# Substitutions in a nanobody against isochorismate-pyruvate lyase

The target is isochorismate-pyruvate lyase from *Ruminiclostridium*, and the binder is a 114-residue nanobody.

Target sequence: MKEELEAVRAEIDNIDNIIVDSLVKRINCVLKVVKYKTSEEDVIGCDRVKIVLDKVRNKAIEAGGHEEMIVEIYKQIIDVLTDMQLEILRSRNE

Starting nanobody: QVQLVESGGGLVQAEGSLRLSCLVSGDLFSDAWMGWYRQAPGKQREFVARISSTGRTAYADSVRGRFTISKDNSKKTLYLQMGSLQPEDTAVYYCRLFYGDGYWGQGTQVTVSS

In silico complex, binder last:
């Protein structure tokens, strides 16, 4: 019982290494993309957000489910990175 | 179609308070980024505050600590609580909803007398 719990926690830790690495790479890509954006509408990008959320929903379905939880998590990722981009845009316009 | 209707503007003495409301008609409210902007006579429209689709907030430096943006999803209403008002806050205040090219309200006048 306790040993099985510790084994699952160790597996989660290994998965977290992959998640964190991928998120850092994603953040770096978004820092490159923001250079091409000139308005708040470009940054918030409602149409692009819908495309990304639809893609991650489908990826979750193909990976075995939990698609609504994955979409919820991705909304947070996108909102955090959108805030970062909006602050960069405002500092550029000074 | 989406419509934004601002209310709550008016004349207030310096150091006073106002709460602006923006009622949103249509189905876009719950997941949309929204914000408040203002335009004083002879100036460009400027950012005041925004709230993200997940509830994160940001403020212009000139209003941070004095103004609070919030949403009530059940009432489909965006709020701006304005405190410690100064004559420099005098402007037309606009509600904005970020969808496509964005939607703007018609604005509500806030006048702060000294």
């Amino acid at each position: 019982m306790k040993e099985e719990l510790e084994a699952v926690r160790a597996e989660i830790d290994n998965i977290d290494n992959i998640i964190v690495d991928s998120l850092v790479k994603r953040i770096n890509c978004v820092l490159k993309v923001v250079k091409y954006k000139t308005s708040e509408e470009d940054v918030i990008g409602c149409d692009r957000v819908k495309i990304v959320l639809d893609k991650v929903r489908n990826k979750a379905i193909e990976a075995g489910g939990h698609e609504e939880m994955i979409v919820e998590i991705y909304k947070q990722i996108i909102d955090v990175l959108t805030d970062m981009q909006l602050e960069i845009l405002r500092s550029r316009n000074e | 179609q989406v419509q934004l209707v601002e209310s709550g503007g008016g004349l207030v003495q310096a150091e006073g308070s106002l709460r602006l409301s923006c009622l949103v008609s249509g189905d876009l409210f719950s997941d949309a980024w929204m914000g408040w902007y203002r335009q004083a006579p002879g100036k460009q429209r400027e950012f005041v505050a925004r709230i993200s689709s997940t509830g994160r907030t940001a403020y212009a430096d000139s209003v941070r600590g004095r103004f609070t943006i919030s949403k009530d999803n059940s009432k489909k209403t965006l709020y701006l609580q304005m405190g410690s008002l100064q004559p420099e806050d005098t402007a037309v205040y606009y509600c904005r909803l970020f969808y496509g090219d964005g939607y703007w309200g018609q604005g509500t006048q806030v006048t702060v007398s000294s």

The target site is largely helical and acidic. One part comprises E40, E41 and I44 through D47; the other is a helical face bearing K75, Q76, D79, V80, T82, D83, L86, E87 and R90. Numbering is sequential along each chain and follows no antibody scheme.

All structures and binding effects described here are computed predictions, not experimental observations. Each mutant makes a substitution in the incumbent, the best nanobody so far.

## Y99->H

Binder Y99, in CDR3, only grazes target C46. Histidine here is expected to enhance affinity, and the mutant becomes the incumbent. Its contact with C46 is just as marginal, so the contacts do not explain the result.

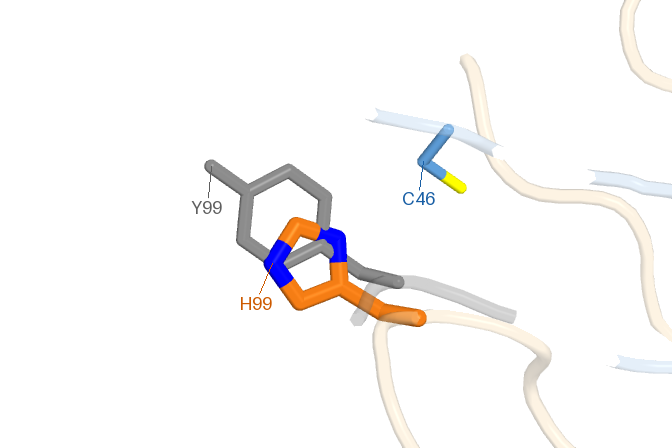
Y99->H near target C46, with the old side chain gray, the new one orange and the target residue blue. Each close-up shows one of several predicted models, with close polar atoms joined by dashes; a bond that most other predictions lack is treated as absent in the text.

## S52->D

In CDR2, binder S52 hydrogen-bonds to target D79. With aspartate, predicted affinity is far lower. No reliable binding arrangement emerges, plausibly because the neighboring carboxylates would repel each other.

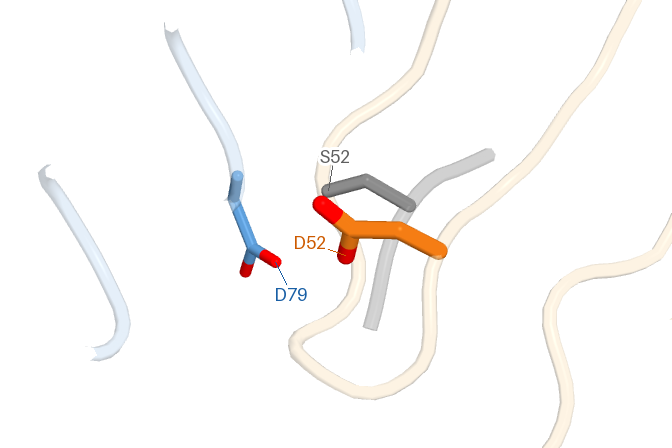
S52->D beside target D79.

## T54->M

Binder T54, in CDR2, rests against target K75, Q76 and D79, hydrogen-bonding to D79 through both backbone and side chain. The methionine mutant outperforms the incumbent in silico and replaces it.

M54 keeps the packing without the hydrogen bonds. Binder S53 also loses its bond to D79, while binder R56 moves its salt bridge from target D83 to D79. A longer nonpolar side chain may fit the helix better, though the rearranged arginine could also contribute.

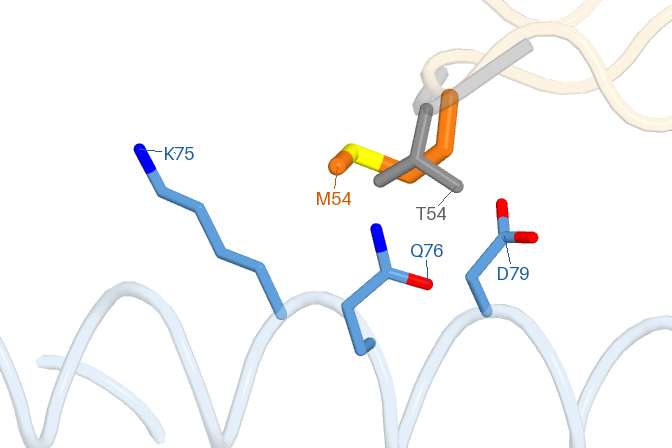
T54->M with target K75, Q76 and D79.

## F98->V

The ring of binder F98, in CDR3, lies against target E40 and I44. Valine brings a predicted gain and is carried forward. It contacts target E41 and I44, and binder H99 now packs against target C46, suggesting that a compact side chain lets the loop settle closer.

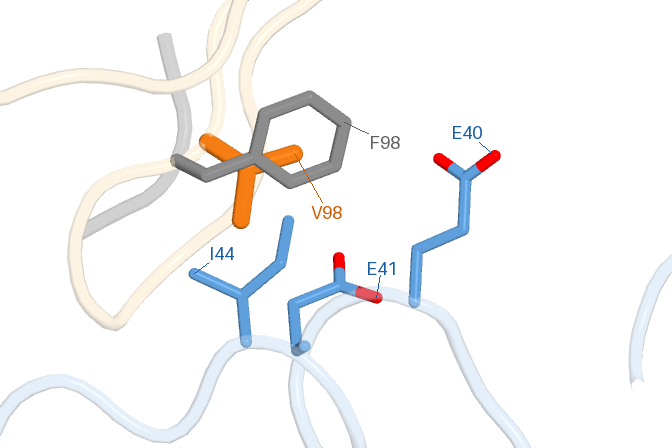
F98->V with target E40, E41 and I44.

## S52->A

Alanine removes the hydroxyl of binder S52, which hydrogen-bonds to target D79. The mutant is predicted to bind much worse. A52 scarcely reaches D79, and since the substitution adds neither bulk nor charge, the missing bond is the likely cause.

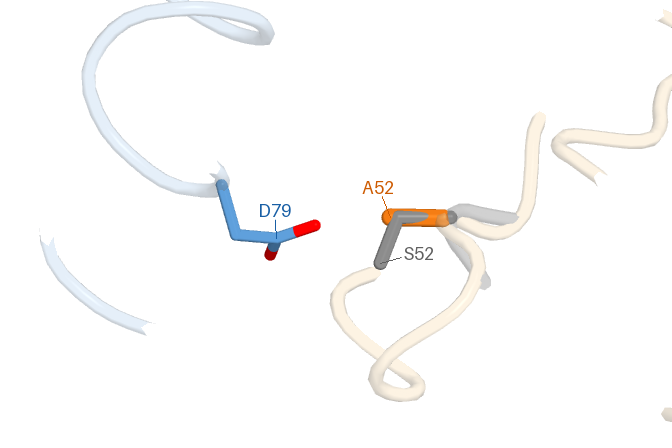
S52->A beside target D79.

## S53->M

Binder S53, in CDR2, now makes only glancing contact with target D79. Methionine is expected to reduce affinity, so serine stays. M53 is equally peripheral, and the contacts offer no clear reason for the difference.

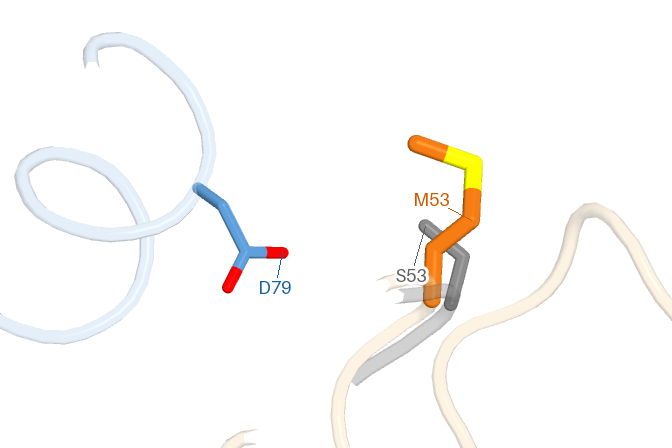
S53->M near target D79.

## G102->H

Binder G102, in CDR3, hydrogen-bonds through its backbone to target E41. Histidine produces a large predicted loss. The mutant cannot be placed on the target with confidence; the loop may need glycine's small size or backbone freedom.

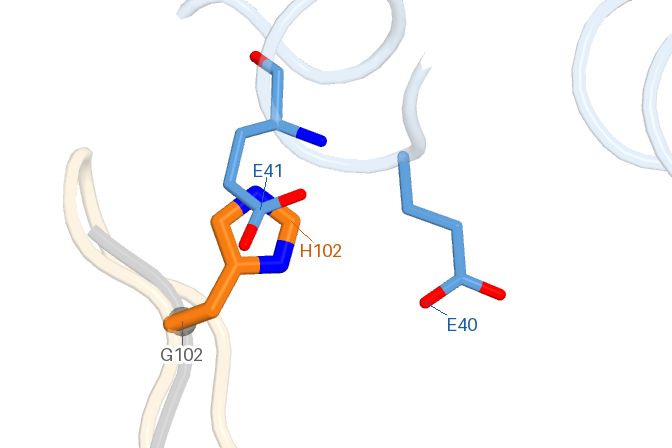
G102->H overlaid on the incumbent's pose, with target E40 and E41.

## A58->Y

Binder A58, in CDR2, lightly brushes target D83 and E87. The tyrosine mutant underperforms in silico by a wide margin. Y58 hydrogen-bonds to target D79 and lies against D83, but binder R50 loses its bond to the D83 backbone and binder R56 shifts its packing from D83 to D79. The ring probably crowds both arginines.

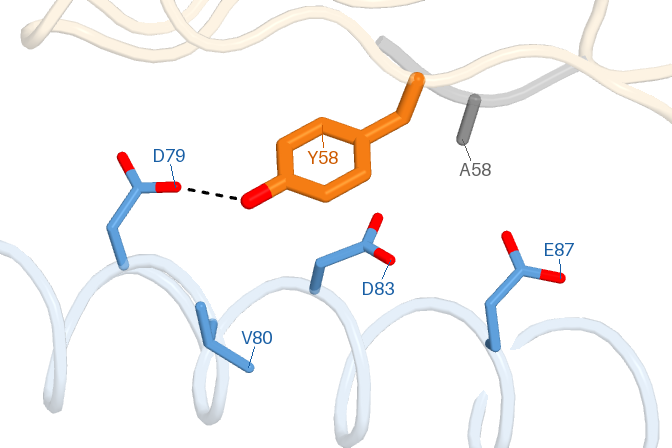
A58->Y with target D79, V80, D83 and E87.

## V98->L

Binder V98 sits against target E41 and I44. Predicted affinity is lower with leucine. L98 keeps I44 but loses E41; elsewhere, binder Y37 packs against target E40 and binder R64 approaches the similarly charged target R90. The longer side chain may shift how the nanobody sits.

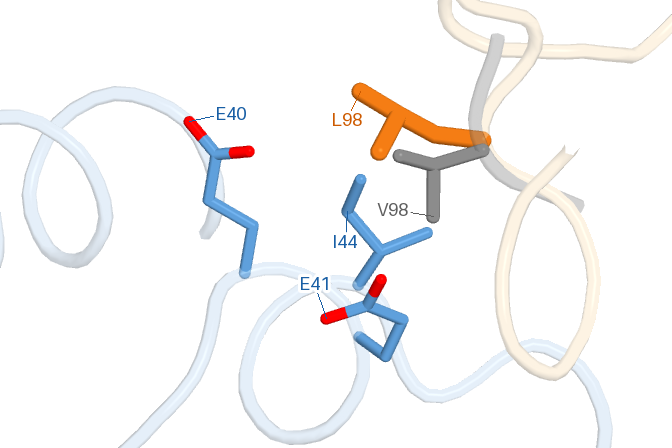
V98->L with target E40, E41 and I44.

## G100->N

In CDR3, binder G100 makes little contact with target E41 and C46. The asparagine mutant is predicted to bind better and becomes the incumbent.

N100 packs against target C46 and D47, hydrogen-bonding to their backbones and to the D47 side chain. Binder H99 also gains a backbone-to-backbone bond with C46. An amide can both donate and accept hydrogen bonds, which likely helps fasten the loop to this polar segment.

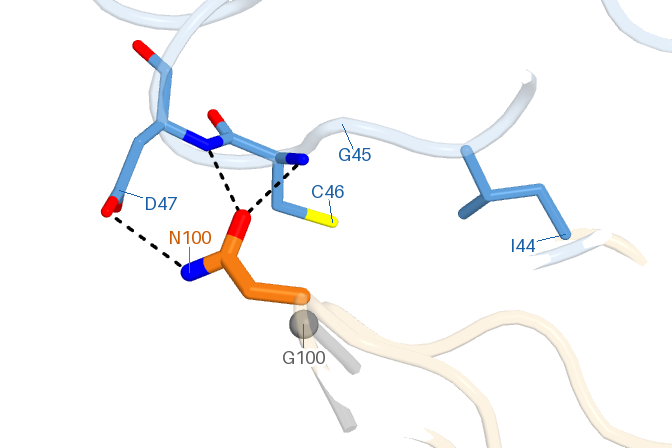
G100->N with target I44, G45, C46 and D47.

## R96->K

Binder R96, in CDR3, forms salt bridges with target E40 and E41. Lysine leaves predicted affinity essentially unchanged, and arginine is retained. K96 makes the same bridges, suggesting that positive charge matters more here than the group carrying it.

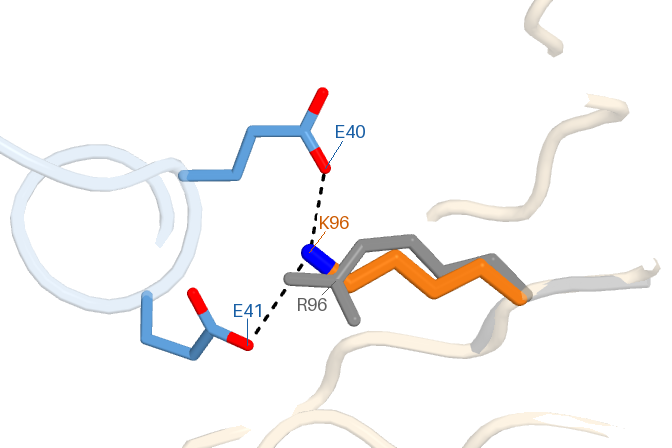
R96->K with target E40 and E41.

## A32->S

Binder A32, in CDR1, has no persistent contact with the target. The serine mutant performs comparably in silico, so the incumbent stands. S32 also stays clear of the target, which probably explains the tolerance, although binder R56 loses its packing against target V80.

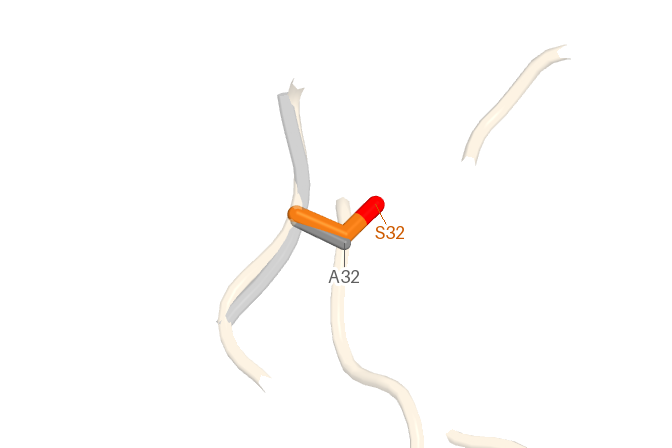
A32->S, with no target residue close enough to draw.

## H99->G

Binder H99 packs against target C46, and their backbones share a hydrogen bond. Glycine is expected to reduce affinity sharply. G99 only skims target E41 and I44, binder V98 loses E41, and binder N100 and R50 lose their bonds to the backbones of target C46 and D83, respectively. A side chain here may help hold the loop in shape.

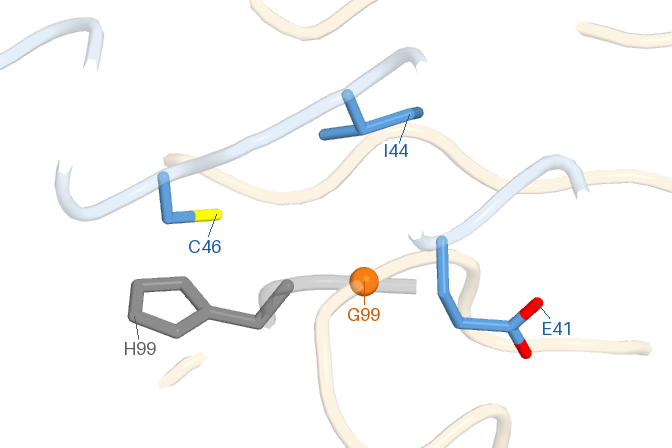
H99->G with target E41, I44 and C46.

## S52->F

Phenylalanine replaces binder S52, the hydrogen-bond partner of target D79. The predicted loss is large. F52 lies against target D79, T82 and D83, the very residues that binder W33 ceases to pack against. The ring appears to displace the tryptophan, and a new salt bridge from binder R56 to D83 does not compensate.

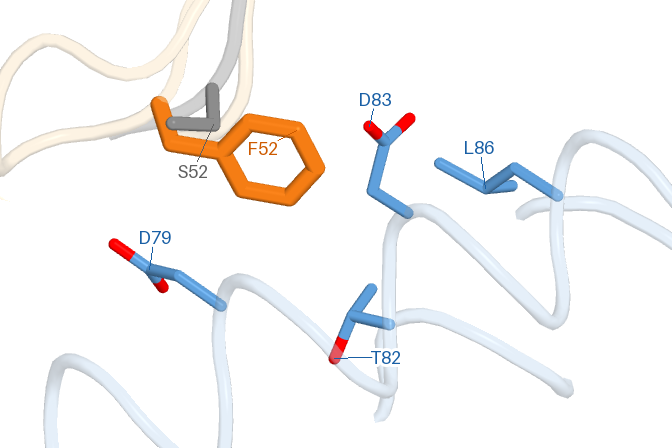
S52->F with target D79, T82, D83 and L86.

## V98->G

In the current incumbent, binder V98 contacts target E40, E41 and I44. The glycine mutant is predicted to bind far worse and yields no dependable model of the complex. Taken with phenylalanine and leucine, this suggests a small space that needs filling and that valine fits best.

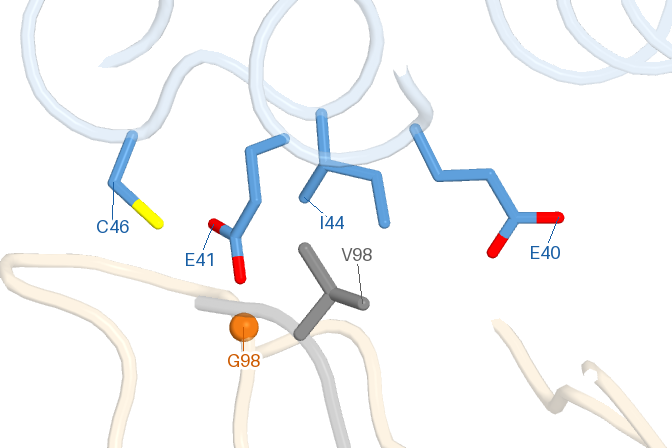
V98->G with target E40, E41, I44 and C46.

## R50->K

Binder R50, in CDR2, forms salt bridges with target D83 and E87, bonds to the D83 backbone and rests on target L86, close to the target's positive R90. With lysine, predicted affinity is much lower.

The lysine pairs with target D79 and D83 instead, and binder W33 loses its packing against target D79, T82 and D83. Charge alone seems insufficient; arginine's reach and broad guanidinium group probably organize this region.

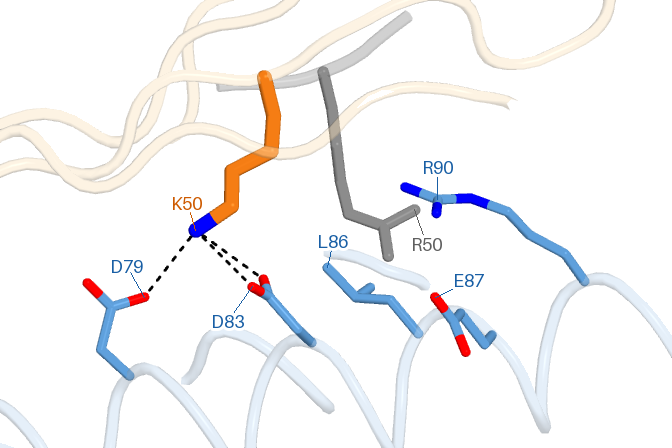
Binder R50->K with target D79, D83, L86, E87 and R90.

## S52->K

This substitution puts a positive charge where binder S52 hydrogen-bonds to target D79. The mutant heavily underperforms in silico. K52 does form a salt bridge with D79, but binder M54 loses its packing against target K75, Q76 and D79. Lysine is probably too long for a position that suits a small hydrogen-bond donor.

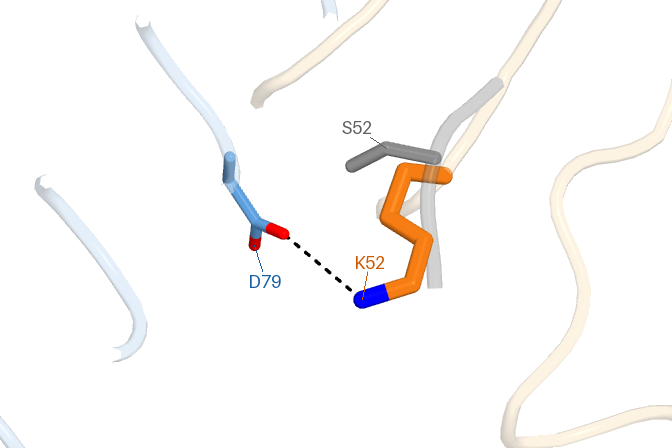
S52->K beside target D79.

## H99->Y

The original tyrosine returns in place of binder H99, which has packing and a backbone hydrogen bond with target C46. Predicted affinity is about the same, and histidine stays. Y99 preserves these contacts and adds a hydrogen bond to target K50. Histidine's earlier advantage may depend on context, since the binder has meanwhile acquired M54, V98 and N100.

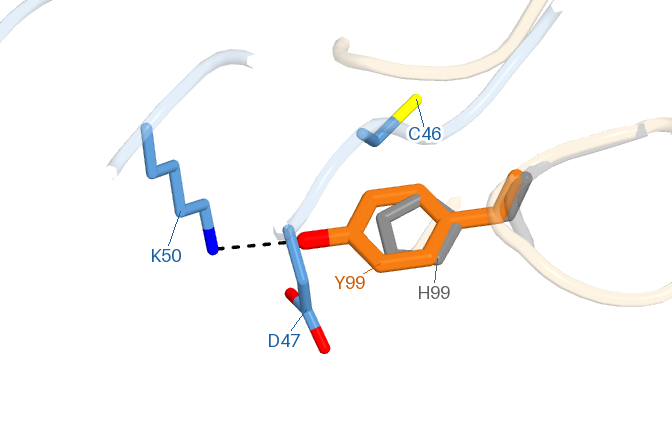
H99->Y with target C46, D47 and K50.

## T54->M/F98->V/Y99->H/G100->N

The best design overall carries T54->M/F98->V/Y99->H/G100->N. It is predicted to bind far better than the starting nanobody, and its interface is modelled with moderate confidence.

Final sequence: QVQLVESGGGLVQAEGSLRLSCLVSGDLFSDAWMGWYRQAPGKQREFVARISSMGRTAYADSVRGRFTISKDNSKKTLYLQMGSLQPEDTAVYYCRLVHNDGYWGQGTQVTVSS

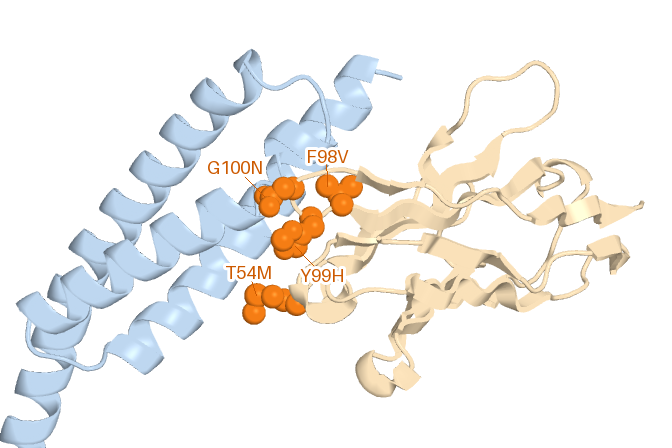
The final complex, with the target pale blue, the binder pale orange and the substituted side chains as orange spheres.

Along the target's helical face, the predictions favor a small hydrogen-bonding serine at binder position 52, arginine at 50 and methionine over threonine at 54. Binder W33 and R56 also cover this face, while framework Y37 and F47 meet target E40 and R90, respectively; none of these four is tested by substitution.

Against target E40 through D47, the predictions favor a CDR3 with a positive charge at 96, compact valine at 98, a histidine or tyrosine ring at 99, a hydrogen-bonding asparagine at 100 and glycine at 102.

They disfavor glycine at binder positions 98 and 99, an acid or a missing hydroxyl at 52, and the bulkier residues tried at 52, 53, 58, 98 and 102. A new contact is unlikely to help if it disturbs those already made by binder W33, R50 or M54.